# Reading a minibinder interface on a HIRAN domain-containing protein

The surface that this 68-residue minibinder covers on its target, a HIRAN domain-containing protein, comprises two strands, the turn joining them, and a patch where the amino terminus meets another loop. All structures and binding effects described here are computed, with no experimental measurement behind them.

Target sequence: MKAIGHIHLIWRAGKGSRRISVGTIKKSASEGIRFQYNQEGVEQAKKLGFVHYEGFPDTDKIYNENVIEIFGQRLMRSERPDLQDFYDFWNIDLSKKEDKYYMLAFTQGLLPTDNFEFLAHFNPVKNLSFVTEITNLLKSQIPSDKVADGDVLRYELEPNNQYDNNAVKVFKEDLYLGHIKLIHCSVFHKTNKQFNLTVQGTEKNGVLKRIFVKASL

Starting binder: MTKAQKLKLDSIEKRVHDLFMGKKDSDATIKRKVKALLKQAKAIAKENPGREFLEEFIEETEESIKEL

Predicted complex (target, then binder):
């Protein structure tokens, strides 16, 4: 059973802009790893300044060669001195640290130099554990002292949400924090089992700027 | 690998996924049905040596049924 269903290549025009799926990375026994742009997503993103992902300049082509090698260039190199902290933060299974497809899905492939995210549609397998982020947080202006690393969070499913029937609201006790990140929220709707949510990390500047959450079955 | 074998593998992979994600069958029934699908995947692998992702699929699926 696969923990990763497939990976969306997500693009944002900038901080605060909506997430747009511009493509999908799929892995199969028959074809290996393939990448294909999402034409509706590309059309929308181009209106906001998107061009293409470097290495995949033709948005009409299905790429089936060097896909994981090109995307894998964004992953942290194994020689860095802070690598253990990186693996700890993203809750990485060290036996899979050389699997670039796994690493993109579980670290989101984040770089400070661009606005791409690799967001997996996860499957609710036994012992699934991944790190995601709360969205819509900044509108709440939550004081920095309200949420700390290790805090236990609760959630509510929102299948009738007008924007996303996979939406998941997140709370600390009665304090509304925001929603689970687009795409990552889908796995919460695929199982009757209760996820354990804990604060994995925060960014603060007088108020909470970002909250990272570890979701575990 | 022929087009027919690729289509068969796609079907096998989907059926394995649906068996694990479905809530209809007991663990013993899932294990039996997945073993039968694995036999078909292994037959294709024997005819197509060195197909890394097919070999990976077989290995991961074998580990998954051990955990049932």
């Amino acid at each position: 059973m696969k923990a990763i269903g497939h990976i969306h290549l997500i693009w944002r025009a900038g901080k605060g802009s909506r997430r747009i799926s511009v493509g999908t990375i799929k892995k199969s026994a028959s074809e290996g790893i393939r990448f294909q742009y999402n034409q509706e997503g590309v059309e929308q993103a181009k209106k906001l300044g998107f061009v293409h992902y470097e290495g995949f300049p033709d948005t009409d082509k299905i790429y089936n060669e060097n896909v994981i090698e090109i995307f894998g260039q964004r992953l942290m190199r194994s020689e860095r001195p802070d690598l253990q902290d990186f693996y700890d933060f993203w809750n990485i299974d060290l036996s899979k640290k050389e699997d670039k497809y796994y690493m993109l899905a579980f670290t989101q492939g984040l770089l400070p130099t661009d606005n791409f995210e690799f967001l997996a549609h996860f499957n609710p397998v036994k012992n699934l554990s991944f790190v995601t982020e709360i969205t819509n947080l900044l509108k709440s202006q939550i004081p920095s002292d309200k949420v700390a690393d290790g805090d236990v969070l609760r959630y509510e499913l929102e299948p009738n949400n007008q924007y996303d029937n996979n939406a998941v609201k997140v709370f600390k006790e009665d304090l509304y924090l925001g929603h689970i990140k687009l795409i990552h929220c889908s796995v919460f709707h695929k199982t009757n089992k209760q996820f354990n949510l804990t604060v994995q990390g925060t960014e603060k500047n007088g108020v909470l700027k970002r909250i990272f959450v570890k979701a575990s079955l | 690998m022929t087009k027919a074998q690729k289509l068969k593998l796609d079907s096998i992979e989907k059926r394995v996924h649906d068996l694990f994600m479905g809530k209809k069958d007991s663990d013993a029934t899932i294990k039996r049905k997945v073993k039968a699908l694995l036999k078909q995947a292994k037959a294709i692998a024997k005819e197509n040596p060195g197909r890394e992702f097919l070999e990976e699929f077989i290995e991961e699926t074998e580990e998954s049924i051990k955990e049932l």

Each variant makes one substitution in the binder and is compared with the baseline, the best design so far.

## 1. Position 6

Q: What happens when Lys6, in helix 1, changes to Arg?

A: The variant is expected to be a much weaker binder. Lys6 lies against target Ser30 and forms a salt bridge with target Glu31. Arginine keeps the charge, yet the binder can no longer be placed reliably, so side-chain shape may matter too.

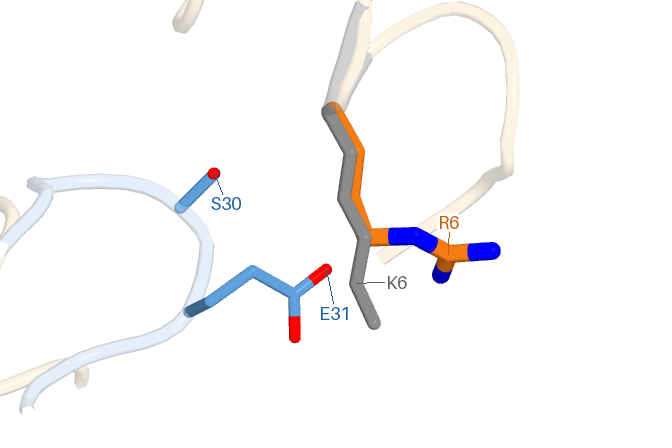
Lys6 to Arg, overlaid on the baseline pose near target Ser30 and Glu31, with the old side chain gray, the new one orange and target residues blue. Throughout, dashed lines are the polar contacts of just the one model drawn; some don't hold up in repeat predictions, and the text doesn't count them.

## 2. Position 13

Q: How does Glu13 to His, in the same helix, fare?

A: It is predicted to weaken binding. Glu13 forms a salt bridge with target Lys2, touches target Ser28 and hydrogen-bonds to the backbone of target Ala29. The variant's placement is uncertain, but a mostly neutral histidine presumably cannot replace that charge pair.

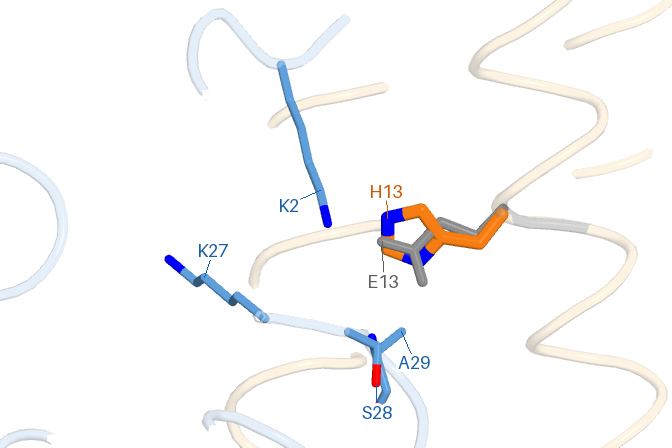
Glu13 to His, overlaid on the baseline pose near target Lys2, Ser28 and Ala29.

## 3. Position 53

Q: In helix 3, what follows from Phe53 to Asn?

A: A much weaker binder is expected. Phe53 rests on the target's Lys27, Ala29, Gly32 and Ile33, spanning both strands. No dependable binding arrangement emerges with asparagine, which is probably too small and polar to cover this surface.

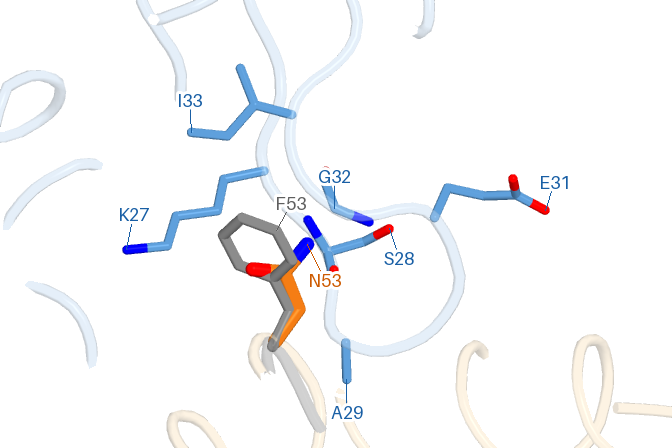
Phe53 to Asn, superimposed on the baseline pose beside target Lys27, Ala29, Gly32 and Ile33.

## 4. Position 13

Q: What about Glu13 to Gly?

A: This is predicted to weaken binding greatly, and the binder's position is left unresolved. Glycine has no side chain to reach target Lys2, Ser28 or Ala29. It also tends to destabilize helices, which may be why it costs more than histidine.

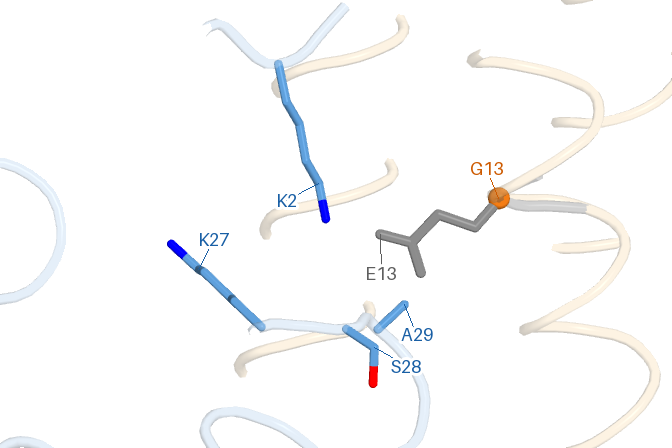
Glu13 to Gly, overlaid on the baseline pose near target Lys2, Ser28 and Ala29.

## 5. Position 21

Q: Further along helix 1, what does Met21 to Ala do?

A: The variant is expected to be a weaker binder. Met21 nestles against target Met1 and Pro124. The modelled complex is too uncertain to show new contacts, but alanine's methyl group likely falls short of these nonpolar partners.

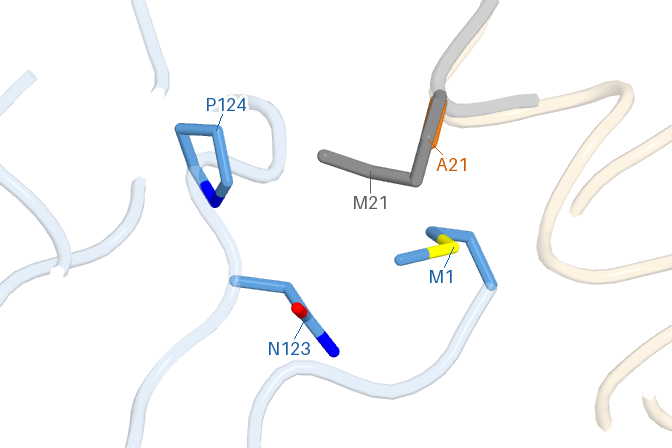
Met21 to Ala, superimposed on the baseline pose beside target Met1, Asn123 and Pro124.

## 6. Position 53

Q: How does Phe53 to Met compare with the baseline?

A: The substitution is predicted to weaken binding. Methionine is hydrophobic, like the ring it replaces, but yields no trustworthy placement. Its flexible chain may cover the surface around target Gly32 less well than a rigid ring.

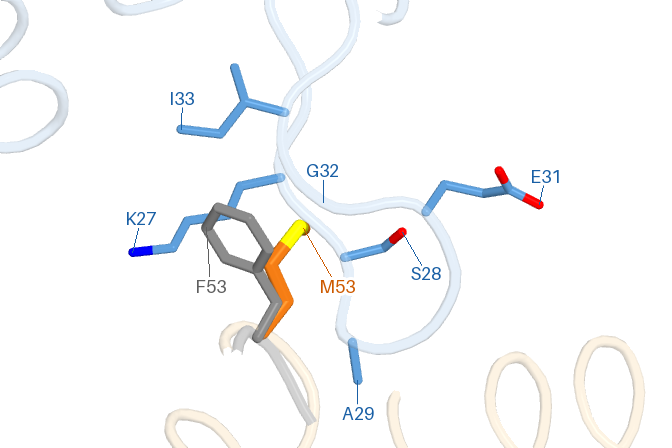
Phe53 to Met, overlaid on the baseline pose near target Lys27, Ala29, Gly32 and Ile33.

## 7. Position 53

Q: And Phe53 to Leu?

A: Predicted binding is about the same, and the baseline keeps Phe53. Of the ring's target partners, leucine retains only Gly32. Binder Lys6 also loses its packing and salt bridge with target Glu31, and binder Phe57 leaves target Ala29. The contacts do not explain why these losses cost so little.

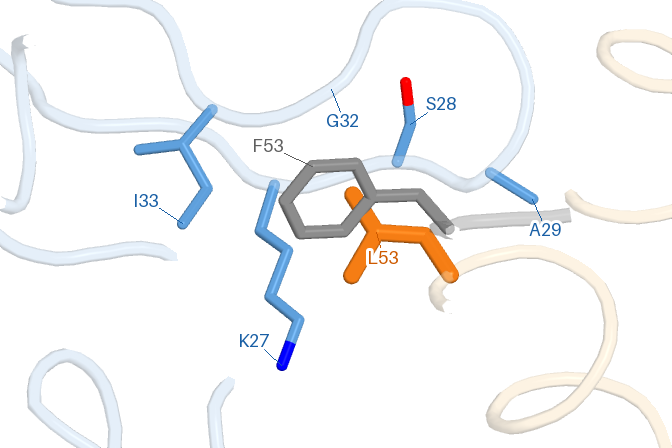
Phe53 to Leu, with target Lys27, Ala29, Gly32 and Ile33.

## 8. Position 21

Q: What comes of Met21 to Phe?

A: A stronger binder is expected, and this variant becomes the baseline. The ring keeps methionine's contacts with target Met1 and Pro124 and adds target Asn123 and Val125. A broad nonpolar side chain seems to suit this patch, consistent with alanine's poorer showing.

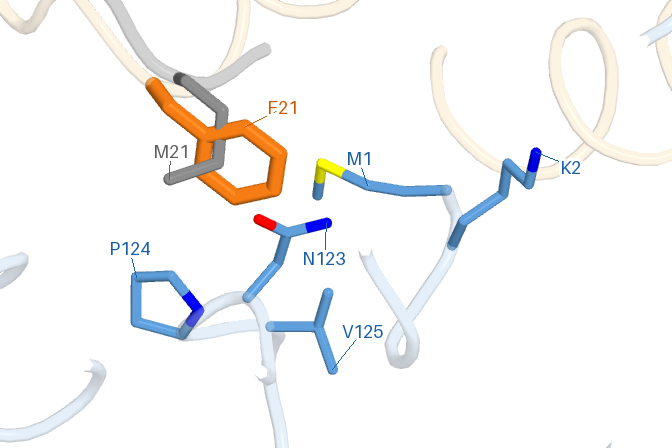
Met21 to Phe, with target Met1, Asn123, Pro124 and Val125.

## 9. Position 10

Q: What is the effect of Asp10 to Asn, in helix 1?

A: It is predicted to weaken binding sharply. Asp10 hydrogen-bonds to Ser30 in the target's turn, whereas the variant finds no well-defined position. Asparagine is similar in size and can also form hydrogen bonds, which suggests that the charged carboxylate matters.

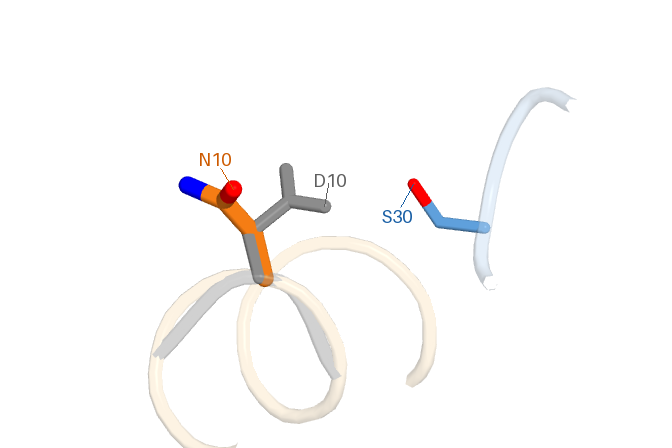
Asp10 to Asn, overlaid on the baseline pose beside target Ser30.

## 10. Position 3

Q: Near the start of helix 1, what does Lys3 to Glu do?

A: The substitution is predicted to strengthen binding and joins Phe21 in the baseline. Neither side chain touches the target consistently, and binder Phe53 loses contact with target Ala29, so the contacts do not explain the gain. One possibility is that negative charge stabilizes the helix's amino end.

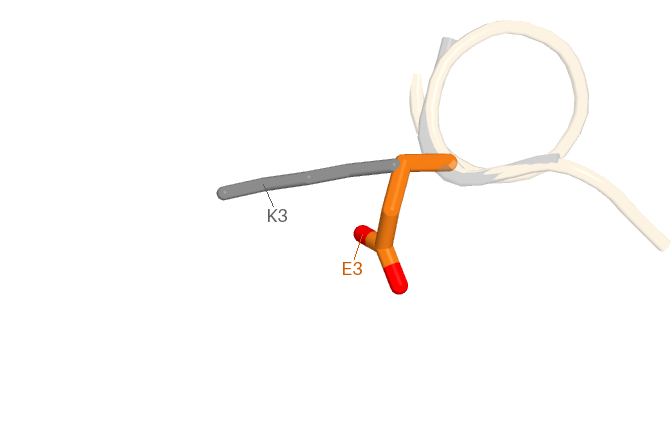
Lys3 to Glu, with no target residue close enough to draw.

## 11. Position 20

Q: How does Phe20 to Tyr, also in helix 1, fare?

A: Binding is expected to be essentially unchanged, so Phe20 stays. Either ring leans on target Met1, and the added hydroxyl appears neither to help nor to interfere.

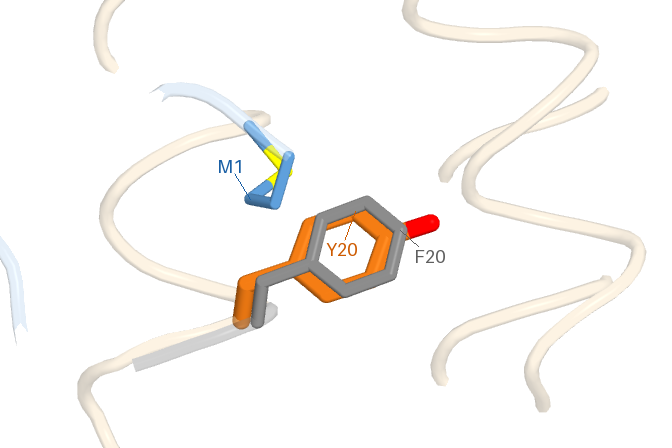
Phe20 to Tyr, with target Met1.

## 12. Position 21

Q: What about its neighbor, Phe21 to Tyr?

A: This variant is expected to be a weaker binder. Tyrosine still meets the target's Asn123, Pro124 and Val125 but loses target Met1, while binder Phe53 regains target Ala29. Accommodating the polar hydroxyl may shift the ring away from a favorable fit.

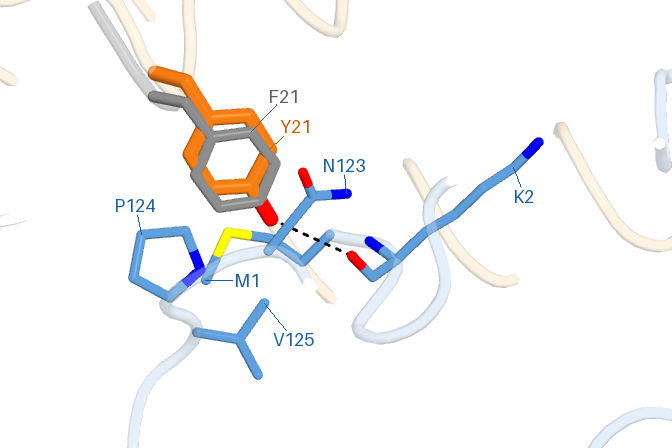
Phe21 to Tyr, with target Met1, Asn123, Pro124 and Val125.

## 13. Position 63

Q: In helix 3, what follows from Glu63 to Lys?

A: It is predicted to strengthen binding and is carried forward with Glu3 and Phe21. Neither residue makes a persistent target contact, so no direct interaction accounts for the result. A change in charge balance or helix stability might contribute.

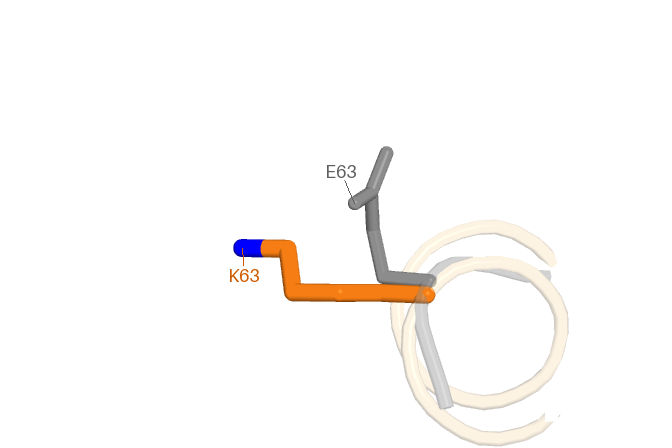
Glu63 to Lys, with no target residue near enough to show.

## 14. Position 53

Q: What does Phe53 to Asp do to this baseline?

A: The result is expected to be a far weaker binder. On the target, aspartate keeps Gly32 and picks up Ala29 but gives up Lys27 and Ile33. Binder Lys6 also loses its salt bridge to target Glu31. Leucine tolerates similar losses, so the likelier problem is a small, charged group on a surface that prefers nonpolar cover.

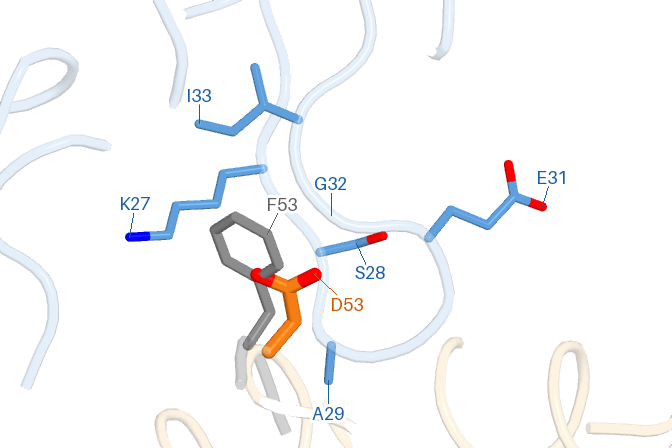
Phe53 to Asp, with target Lys27, Ala29, Glu31, Gly32 and Ile33.

## 15. Position 9

Q: Back in helix 1, how does Leu9 to Trp fare?

A: The substitution is predicted to weaken binding severely. Leu9 sits against target Ser30, as do binder Lys6 and Asp10. No reliable arrangement is found with tryptophan, whose bulk may crowd the turn.

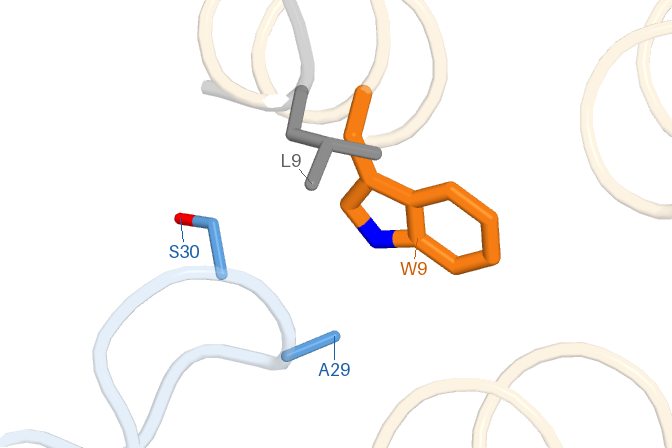
Leu9 to Trp, superimposed on the baseline pose near target Ala29 and Ser30.

## 16. Position 21

Q: With Lys63 now in the binder, what does Phe21 to Tyr do?

A: Again, a weaker binder is expected, and Phe21 stays. Where phenylalanine covers the target's Met1, Asn123, Pro124 and Val125, tyrosine only grazes Asn123. Both tyrosine variants lose target Met1, supporting the inference that the hydroxyl fits this patch poorly.

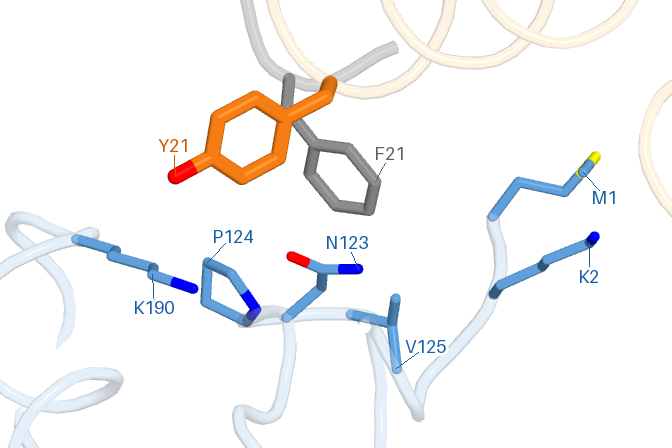
Phe21 to Tyr, with target Met1, Asn123, Pro124, Val125 and Lys190.

## What the target asks of a binder

The best design combines Lys3 to Glu, Met21 to Phe and Glu63 to Lys. It is expected to be a much stronger binder than the starting design, and its interface is modelled with confidence.

Final binder: MTEAQKLKLDSIEKRVHDLFFGKKDSDATIKRKVKALLKQAKAIAKENPGREFLEEFIEETEKSIKEL

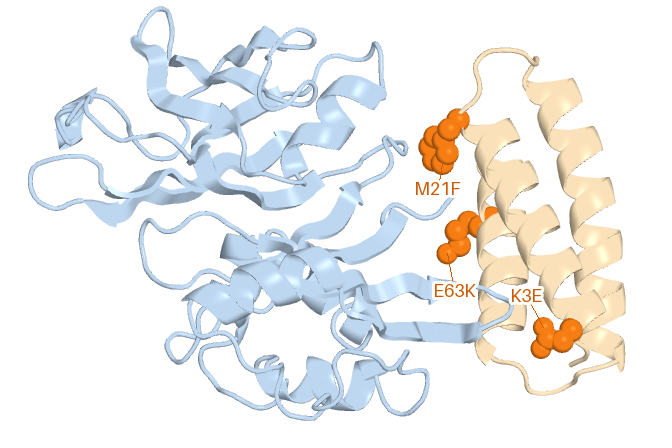
The whole final complex, with the target pale blue, the binder pale orange and side chains that differ from the start as orange spheres.

Around the target's turn, the predictions favor binder Lys6 beside target Glu31, Leu9 and Asp10 against target Ser30, and Glu13 linking target Lys2 with the Ala29 backbone. They argue against removing either acid, placing tryptophan at position 9, or even using arginine at position 6.

Over the target's Lys27, Gly32 and Ile33, they favor phenylalanine at binder position 53. Leucine does about as well despite touching less, methionine does worse, and asparagine and aspartate do far worse. Elsewhere on helix 3, Glu56 pairs with target Lys27 while lying near the like-charged target Asp99, Phe57 touches target Ala29, and Ser64 hydrogen-bonds to the backbone of target Met1. The preferences of these positions remain untested.

At the patch formed by target Met1 and Asn123 through Val125, the predictions favor a large nonpolar ring at binder position 21. Tyrosine is best avoided there, although position 20 accepts it. Away from direct contact, they also favor glutamate at binder position 3 and lysine at position 63.